Client: The target is ferrous iron transport protein A from Halodesulfurarchaeum, possibly just one domain: MGRKNITGKENGETRRGKRKRKRRRLNELGRKKRGRIKEIDDALREELGEMGIRSGKELVVQSKQPFNGPITITIGHSTTSLSQDHARRIYVATDDE

The starting nanobody, numbered sequentially rather than by an antibody scheme, is: QVQLQESGGGLVQPGGSLRLSCAASGSIRSIKRTGWYRQTPGNQRELVATISFLGRTKYADSLKGRFTISRENAENTVYLQMNSLKPEDTAIYYCKYEFLGDDSDTQDYWGQGTQVTVSS

Modelled complex:
């Protein structure tokens, strides 16, 4: 629910919509790509945070299983596998920000 | 809509074991967390155990490792193995599923409850 600021501060930020250079969903990154976590869907933020997956952390995509299978990421020394649906709720910025 | 079907409760002697099951069916979404809670008359429902979509488990401190939660993802079924049962474990046990919603919300569902009675 966390979107109560209806007065929205019209951030003025132009939403490029399909421009993924500012932010990409984790499931969209290729193997061996790096990204910095920028935002995590509210529903998952607490559970992922308890695993060390938080905004500001840098991750590397270690592997992606075929047929829309799990995505394995590494943050520091920890490795975690996520389903496509859970991974798409994690937003990252790539090195070419 | 989601339906939850609980089973496995009943009457057991102290020291015995029971395995509770809770299967979810219907319009199943991705899971955030599932768990078991219990309630005795006159008291609030209390946490027994949870398991997150990452497999991370949590247990109420009072259980001292006698209970184990597990999940079968292919069948959307969560289990609670209860060993070394004591009279104080007598309660109605409820499963709970927390599913991801369309946006940032969750969709939570409770089972109807199954009675566990531990008595000589």
């Amino acid at each position: 629910m966390g979107r109560k600021n209806i007065t929205g501060k019209e951030n003025g930020e132009t939403r490029r919509g399909k421009r993924k250079r500012k932010r990409r969903r984790l499931n969209e990154l290729g193997r061996k790509k790096r990204g910095r976590i920028k935002e995590i869907d509210d529903a998952l933020r607490e559970e992922l945070g308890e695993m060390g997956i938080r905004s500001g952390k840098e991750l590397v995509v270690q592997s992606k299983q075929p047929f829309n299978g799990p995505i394995t990421i590494t943050i520091g020394h920890s490795t975690t596998s996520l389903s496509q649906d859970h991974a798409r709720r994690i937003y990252v910025a790539t090195d070419d920000e | 809509q989601v339906q939850l079907q609980e089973s496995g409760g009943g009457l057991v002697q102290p020291g015995g074991s029971l395995r509770l099951s809770c299967a979810a069916s219907g319009s199943i979404r991705s899971i955030k967390r599932t768990g078991w809670y219990r309630q005795t008359p006159g008291n609030q429902r209390e946490l027994v155990a949870t398991i997150s979509f990452l497999g991370r488990t949590k247990y109420a401190d009072s259980l001292k490792g006698r209970f184990t939660i597990s999940r079968e993802n292919a069948e959307n079924t969560v289990y609670l193995q209860m060993n070394s049962l004591k009279p104080e474990d007598t309660a109605i046990y409820y499963c709970k599923y927390e599913f991801l919603g369309d946006d940032s919300d969750t969709q939570d569902y409770w089972g109807q409850g199954t009675q566990v009675t531990v008595s000589s």

Where does it sit?

Consultant: On a mostly helical surface. The target offers a hydrophobic patch of L44, L48 and M51, acidic E47 and E50, and a helix bearing D85, H86 and R89. All three CDR loops of the nanobody reach this site. Every structure and binding outcome here is a computational estimate, not a measurement.

Client: With that nanobody as the baseline, what does S to N at position 52 do?

Consultant: It is predicted to bind much more weakly. S52 in CDR2 rests against target E47, whereas the variant finds no reliable placement. The larger asparagine may not fit.

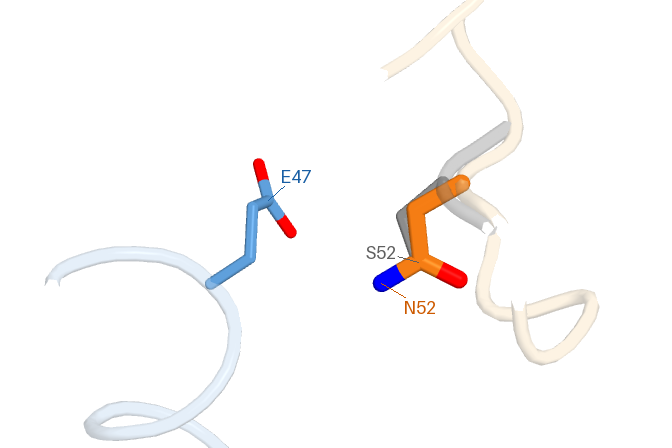
S to N at position 52 beside target E47, overlaid on the baseline pose, with the old side chain gray, the new orange and target residues blue. The close-ups each come from a single predicted structure, whose polar contacts are dashed; the description keeps to bonds found in a majority of the models.

Client: What about S to E at position 30?

Consultant: Predicted binding is far weaker. S30 in CDR1 touches and hydrogen-bonds to target D85, and with glutamate the binding position becomes uncertain. One acid placed beside another probably repels it.

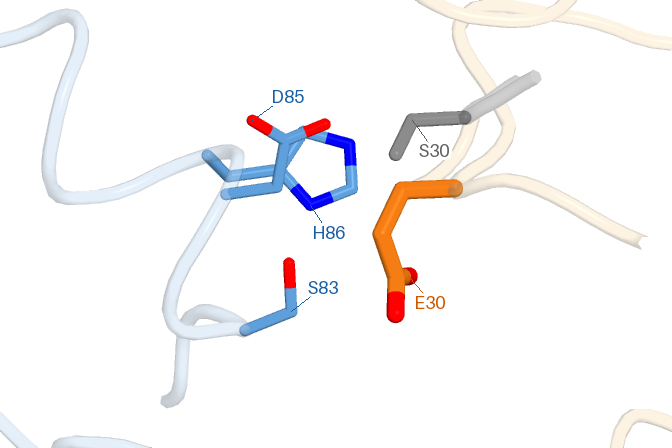
S to E at position 30, with target S83, D85 and H86.

Client: And R to H at position 56?

Consultant: This variant is predicted to bind much more weakly. R56 in CDR2 lies against target E50 and M51, forming a salt bridge with E50. Histidine yields no dependable complex, plausibly because it is shorter and mostly uncharged.

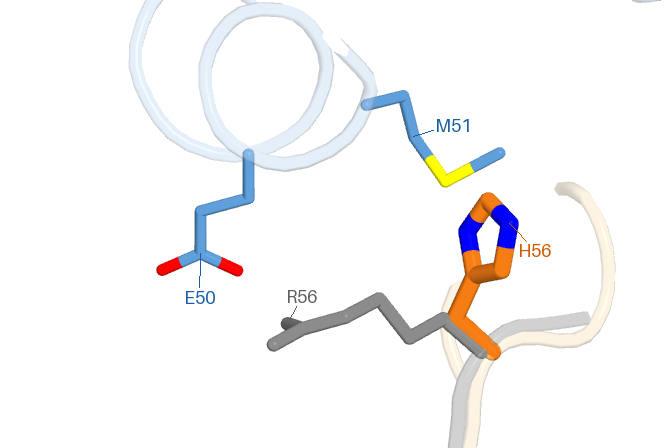
R to H at position 56, overlaid on the baseline pose, with target E50 and M51.

Client: How does S to I at position 30 fare?

Consultant: Far weaker binding is expected, with no clear docking position. Isoleucine cannot replace the serine hydroxyl as a partner for target D85. Since it is neutral, repulsion is unlikely to be the only hazard here, and size may matter too.

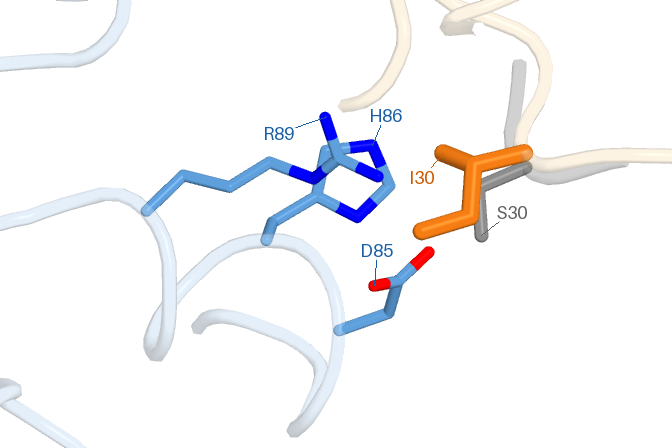
S to I at position 30, overlaid on the baseline pose, with target D85, H86 and R89.

Client: Suppose L to N at position 54 comes with T to S at position 106.

Consultant: The pair is predicted to bind much more weakly. L54 in CDR2 covers target L48 and M51, while T106 in CDR3 only grazes target A43. The variant has no trustworthy placement. A polar amide on a hydrophobic patch is the likelier cause, but the substitutions are not separated.

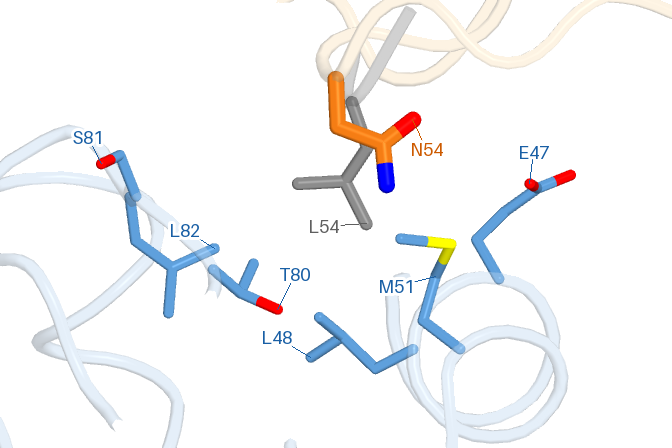
L to N at position 54, overlaid on the baseline pose, with target E47, L48, M51 and T80 through L82.

Client: What of I to V at position 31 with D to E at position 103?

Consultant: That variant is predicted to bind more weakly, and it sits differently. I31 in CDR1 has a backbone hydrogen bond to target H86, whereas V31 merely brushes target S81. In CDR3, position 103 trades faint contact with target D41 and R89 for faint contact with A43. Either substitution could be behind the shift.

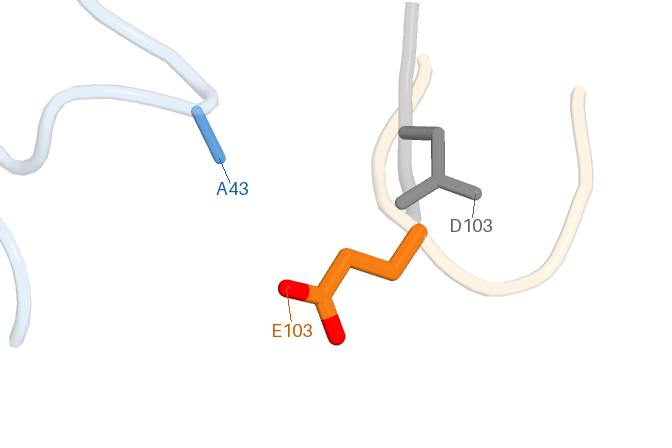
D to E at position 103 near target A43, with the baseline overlaid on the variant's pose.

Client: And I to V at position 31 alone?

Consultant: Binding is predicted to be much weaker, with no secure placement. Valine could make the same backbone bond to target H86, so the contacts do not explain this. Isoleucine's extra carbon may help support the loop's shape.

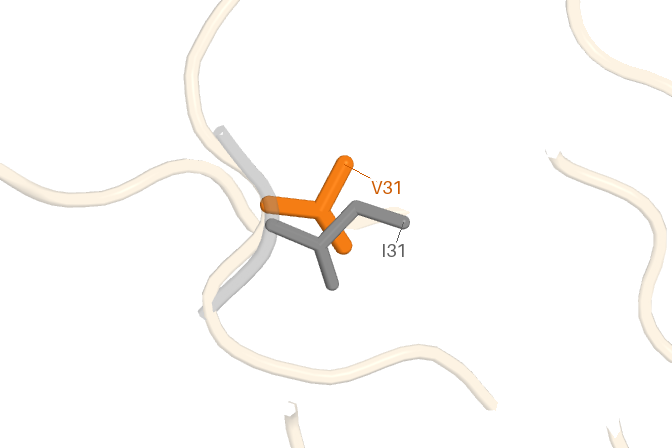
I to V at position 31, overlaid on the baseline pose.

Client: What happens with D to K at position 103?

Consultant: The nanobody is predicted to bind more tightly, and this variant becomes the baseline. D103 only skims target D41 and R89, while K103 makes a backbone hydrogen bond to R89. Removing a negative charge near the target's acidic residues may help, although lysine forms no salt bridge.

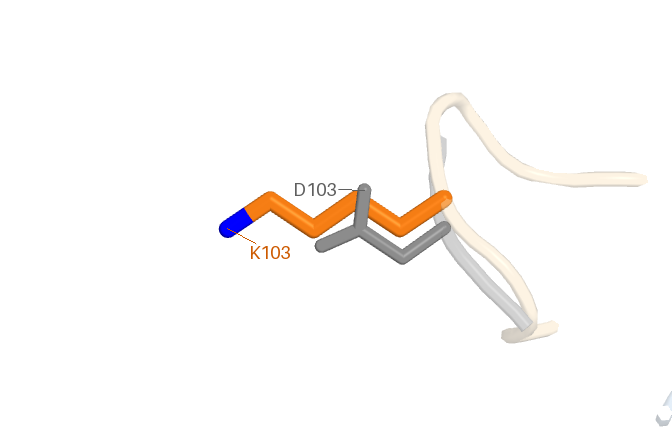
D to K at position 103 in the nanobody.

Client: How about L to K at position 54?

Consultant: The prediction is for much weaker binding. Leucine's contact with target L48 and M51 gives way to an unresolved complex. Burying a charge against those nonpolar side chains is probably costly, even with target acids nearby.

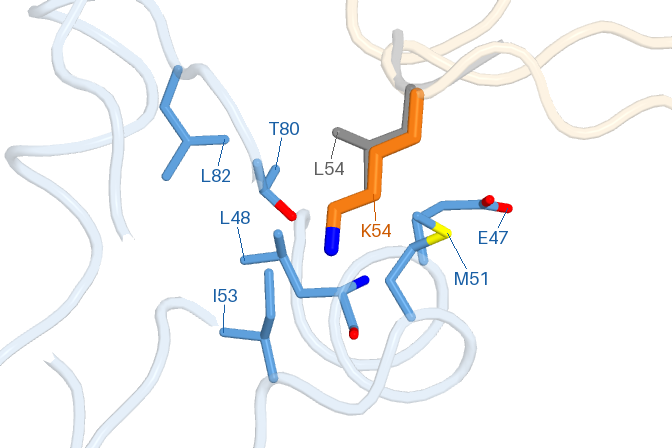
L to K at position 54, overlaid on the baseline pose, with target E47, L48, M51, I53, T80 and L82.

Client: Take R to D at position 56 with S to Y at position 104.

Consultant: Together they are predicted to bind much more weakly, in a different orientation. R56 bridges to target E50 and touches M51, and S104 in CDR3 lightly meets target D41, D42 and A43. Neither replacement keeps a lasting contact. Aspartate may be repelled by E50, and tyrosine may crowd the loop, but their effects cannot be told apart.

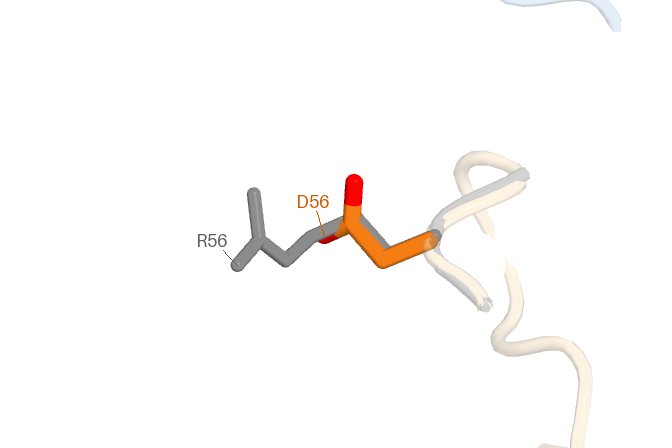
R to D at position 56, with the baseline overlaid on the variant's pose.

Client: What about R to N at position 33 with G to D at position 101?

Consultant: Expected binding is far weaker. R33 in CDR1 forms a salt bridge with target E47, while N33 has no consistent partner. Position 101 in CDR3 keeps its backbone hydrogen bond to target R89, but K103 loses its own. Nanobody D102 gains a salt bridge with target R88, apparently too little to compensate. Neither substitution can be singled out.

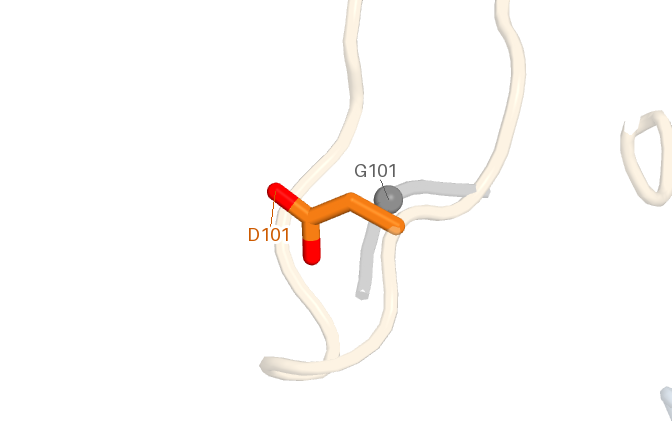
G to D at position 101 in the nanobody.

Client: And S to G at position 104 with Q to I at position 107?

Consultant: This combination is predicted to bind more tightly, so both substitutions join K103 in the baseline. Where S104 only skirts target D41 through A43, G104 makes a backbone-to-backbone hydrogen bond with A43. Position 107 in CDR3 has no persistent target contact either way. The gain comes despite L54 leaving target L48 and K103 losing its bond to target R89. Glycine may let the loop approach more closely, though I107 could contribute indirectly.

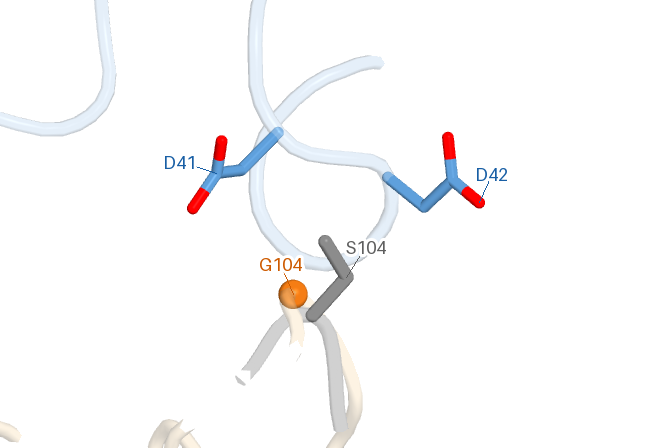
S to G at position 104, with target D41 and D42.

Client: What does L to V at position 54 do?

Consultant: It is predicted to bind more weakly. L54 now leans on target M51, and V54 touches both M51 and E47. Nanobody F53 also gains contact with target L82, and R56 with M51, so lost contacts do not explain the result. The shorter, branched valine may fill the space less well.

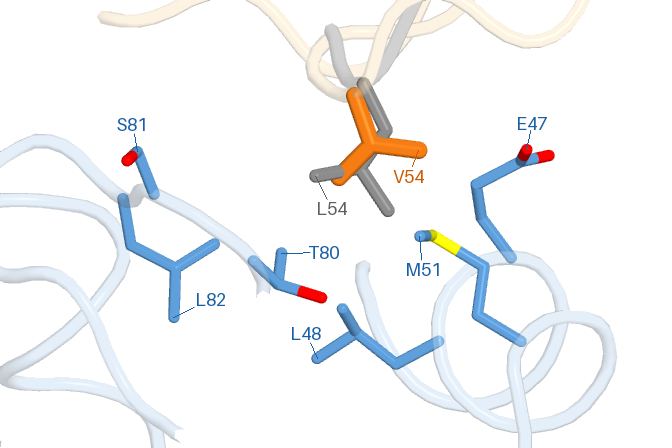
L to V at position 54, with target E47, L48, M51 and T80 through L82.

Client: How does S to G at position 30 compare?

Consultant: Weaker binding is predicted. Glycine still hydrogen-bonds to target D85 through its backbone, but lacks serine's snug contact. Nanobody L54 regains target L48, yet nanobody R29 comes close to target R89, which may bring repulsion. The drop is smaller than with glutamate or isoleucine on the original baseline, consistent with a site that prefers small residues.

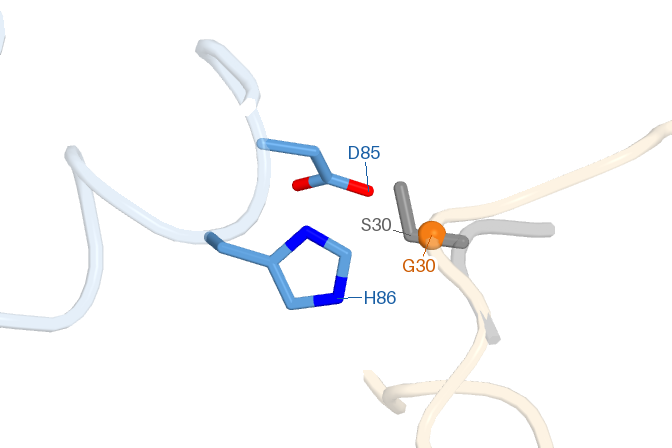
S to G at position 30, with target D85 and H86.

Client: What about S to N at position 52 with G to S at position 104?

Consultant: The variant is predicted to bind much more weakly. In the baseline, S52 touches and hydrogen-bonds to target E47, and G104 bonds to the backbone of target A43. With both replaced, no convincing complex emerges. N52 alone has a similar effect in the starting nanobody, so it may be sufficient here.

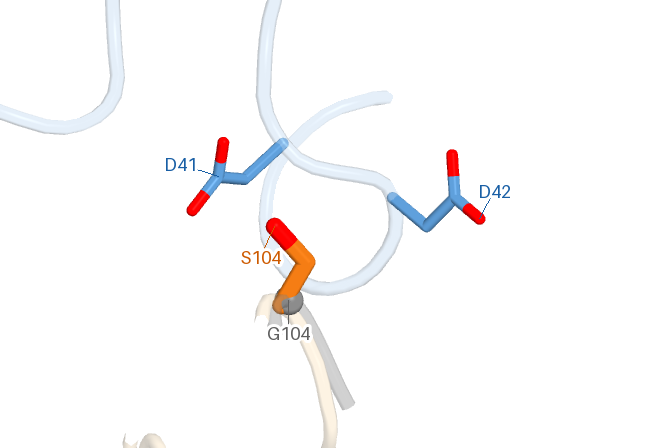
G to S at position 104, overlaid on the baseline pose, with target D41 and D42.

Client: And F to I at position 53?

Consultant: Predicted binding is much weaker. F53 in CDR2 nestles among target L44, E47, L48 and H86, while isoleucine leaves the placement uncertain. Hydrophobicity alone seems insufficient, and the broad, flat ring is probably needed to span these residues.

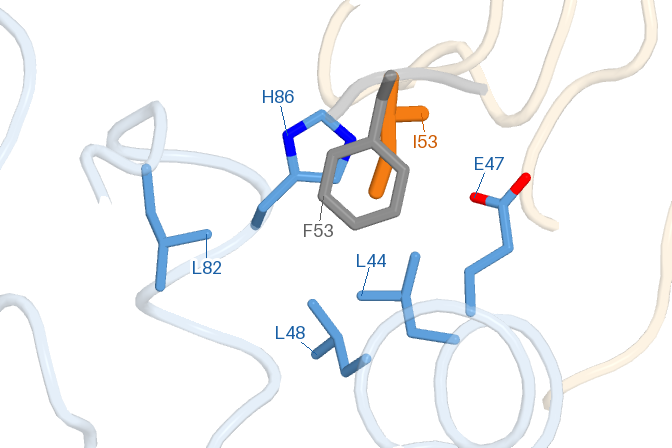
F to I at position 53, with target L44, E47, L48, L82 and H86.

Client: Which design comes out best overall?

Consultant: The one combining D to K at position 103, S to G at position 104 and Q to I at position 107. It is predicted to bind much more tightly than the starting nanobody, with a confidently modelled interface: QVQLQESGGGLVQPGGSLRLSCAASGSIRSIKRTGWYRQTPGNQRELVATISFLGRTKYADSLKGRFTISRENAENTVYLQMNSLKPEDTAIYYCKYEFLGDKGDTIDYWGQGTQVTVSS

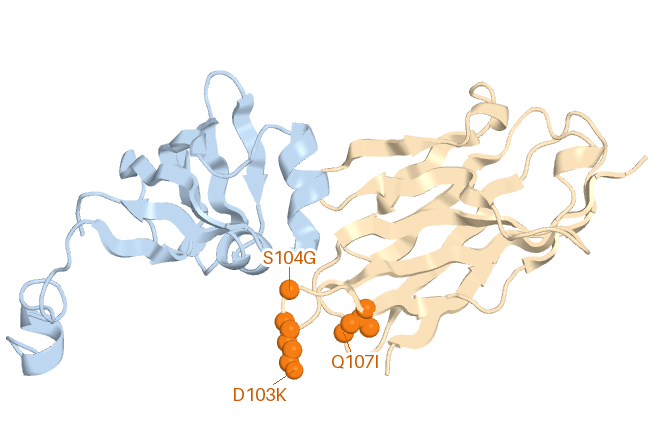
The final complex, with the target pale blue, the nanobody pale orange and side chains that differ from the start as orange spheres.

Client: So what does this target want from a binder?

Consultant: The predictions favor a hydrophobic core, with aromatic F53 against target L44, L48 and H86, L54 against target M51, and L100 against target L44, H86 and R89. Around it, they favor small hydroxyl side chains, S30 at target D85 and S52 at target E47, plus long, positive R56, which now bridges to target E47 and touches E50. Backbone hydrogen bonds secure the edges, linking nanobody I31 to H86, G101 to R89, and both K32 and G104 to A43. In CDR3, they favor lysine at 103, and glycine at 104 together with isoleucine at 107.

They disfavor larger side chains at 30 and 52, polar or charged ones at 54, loss of the positive charge at 56, and trimming I31, F53 or L54 to smaller hydrophobic residues.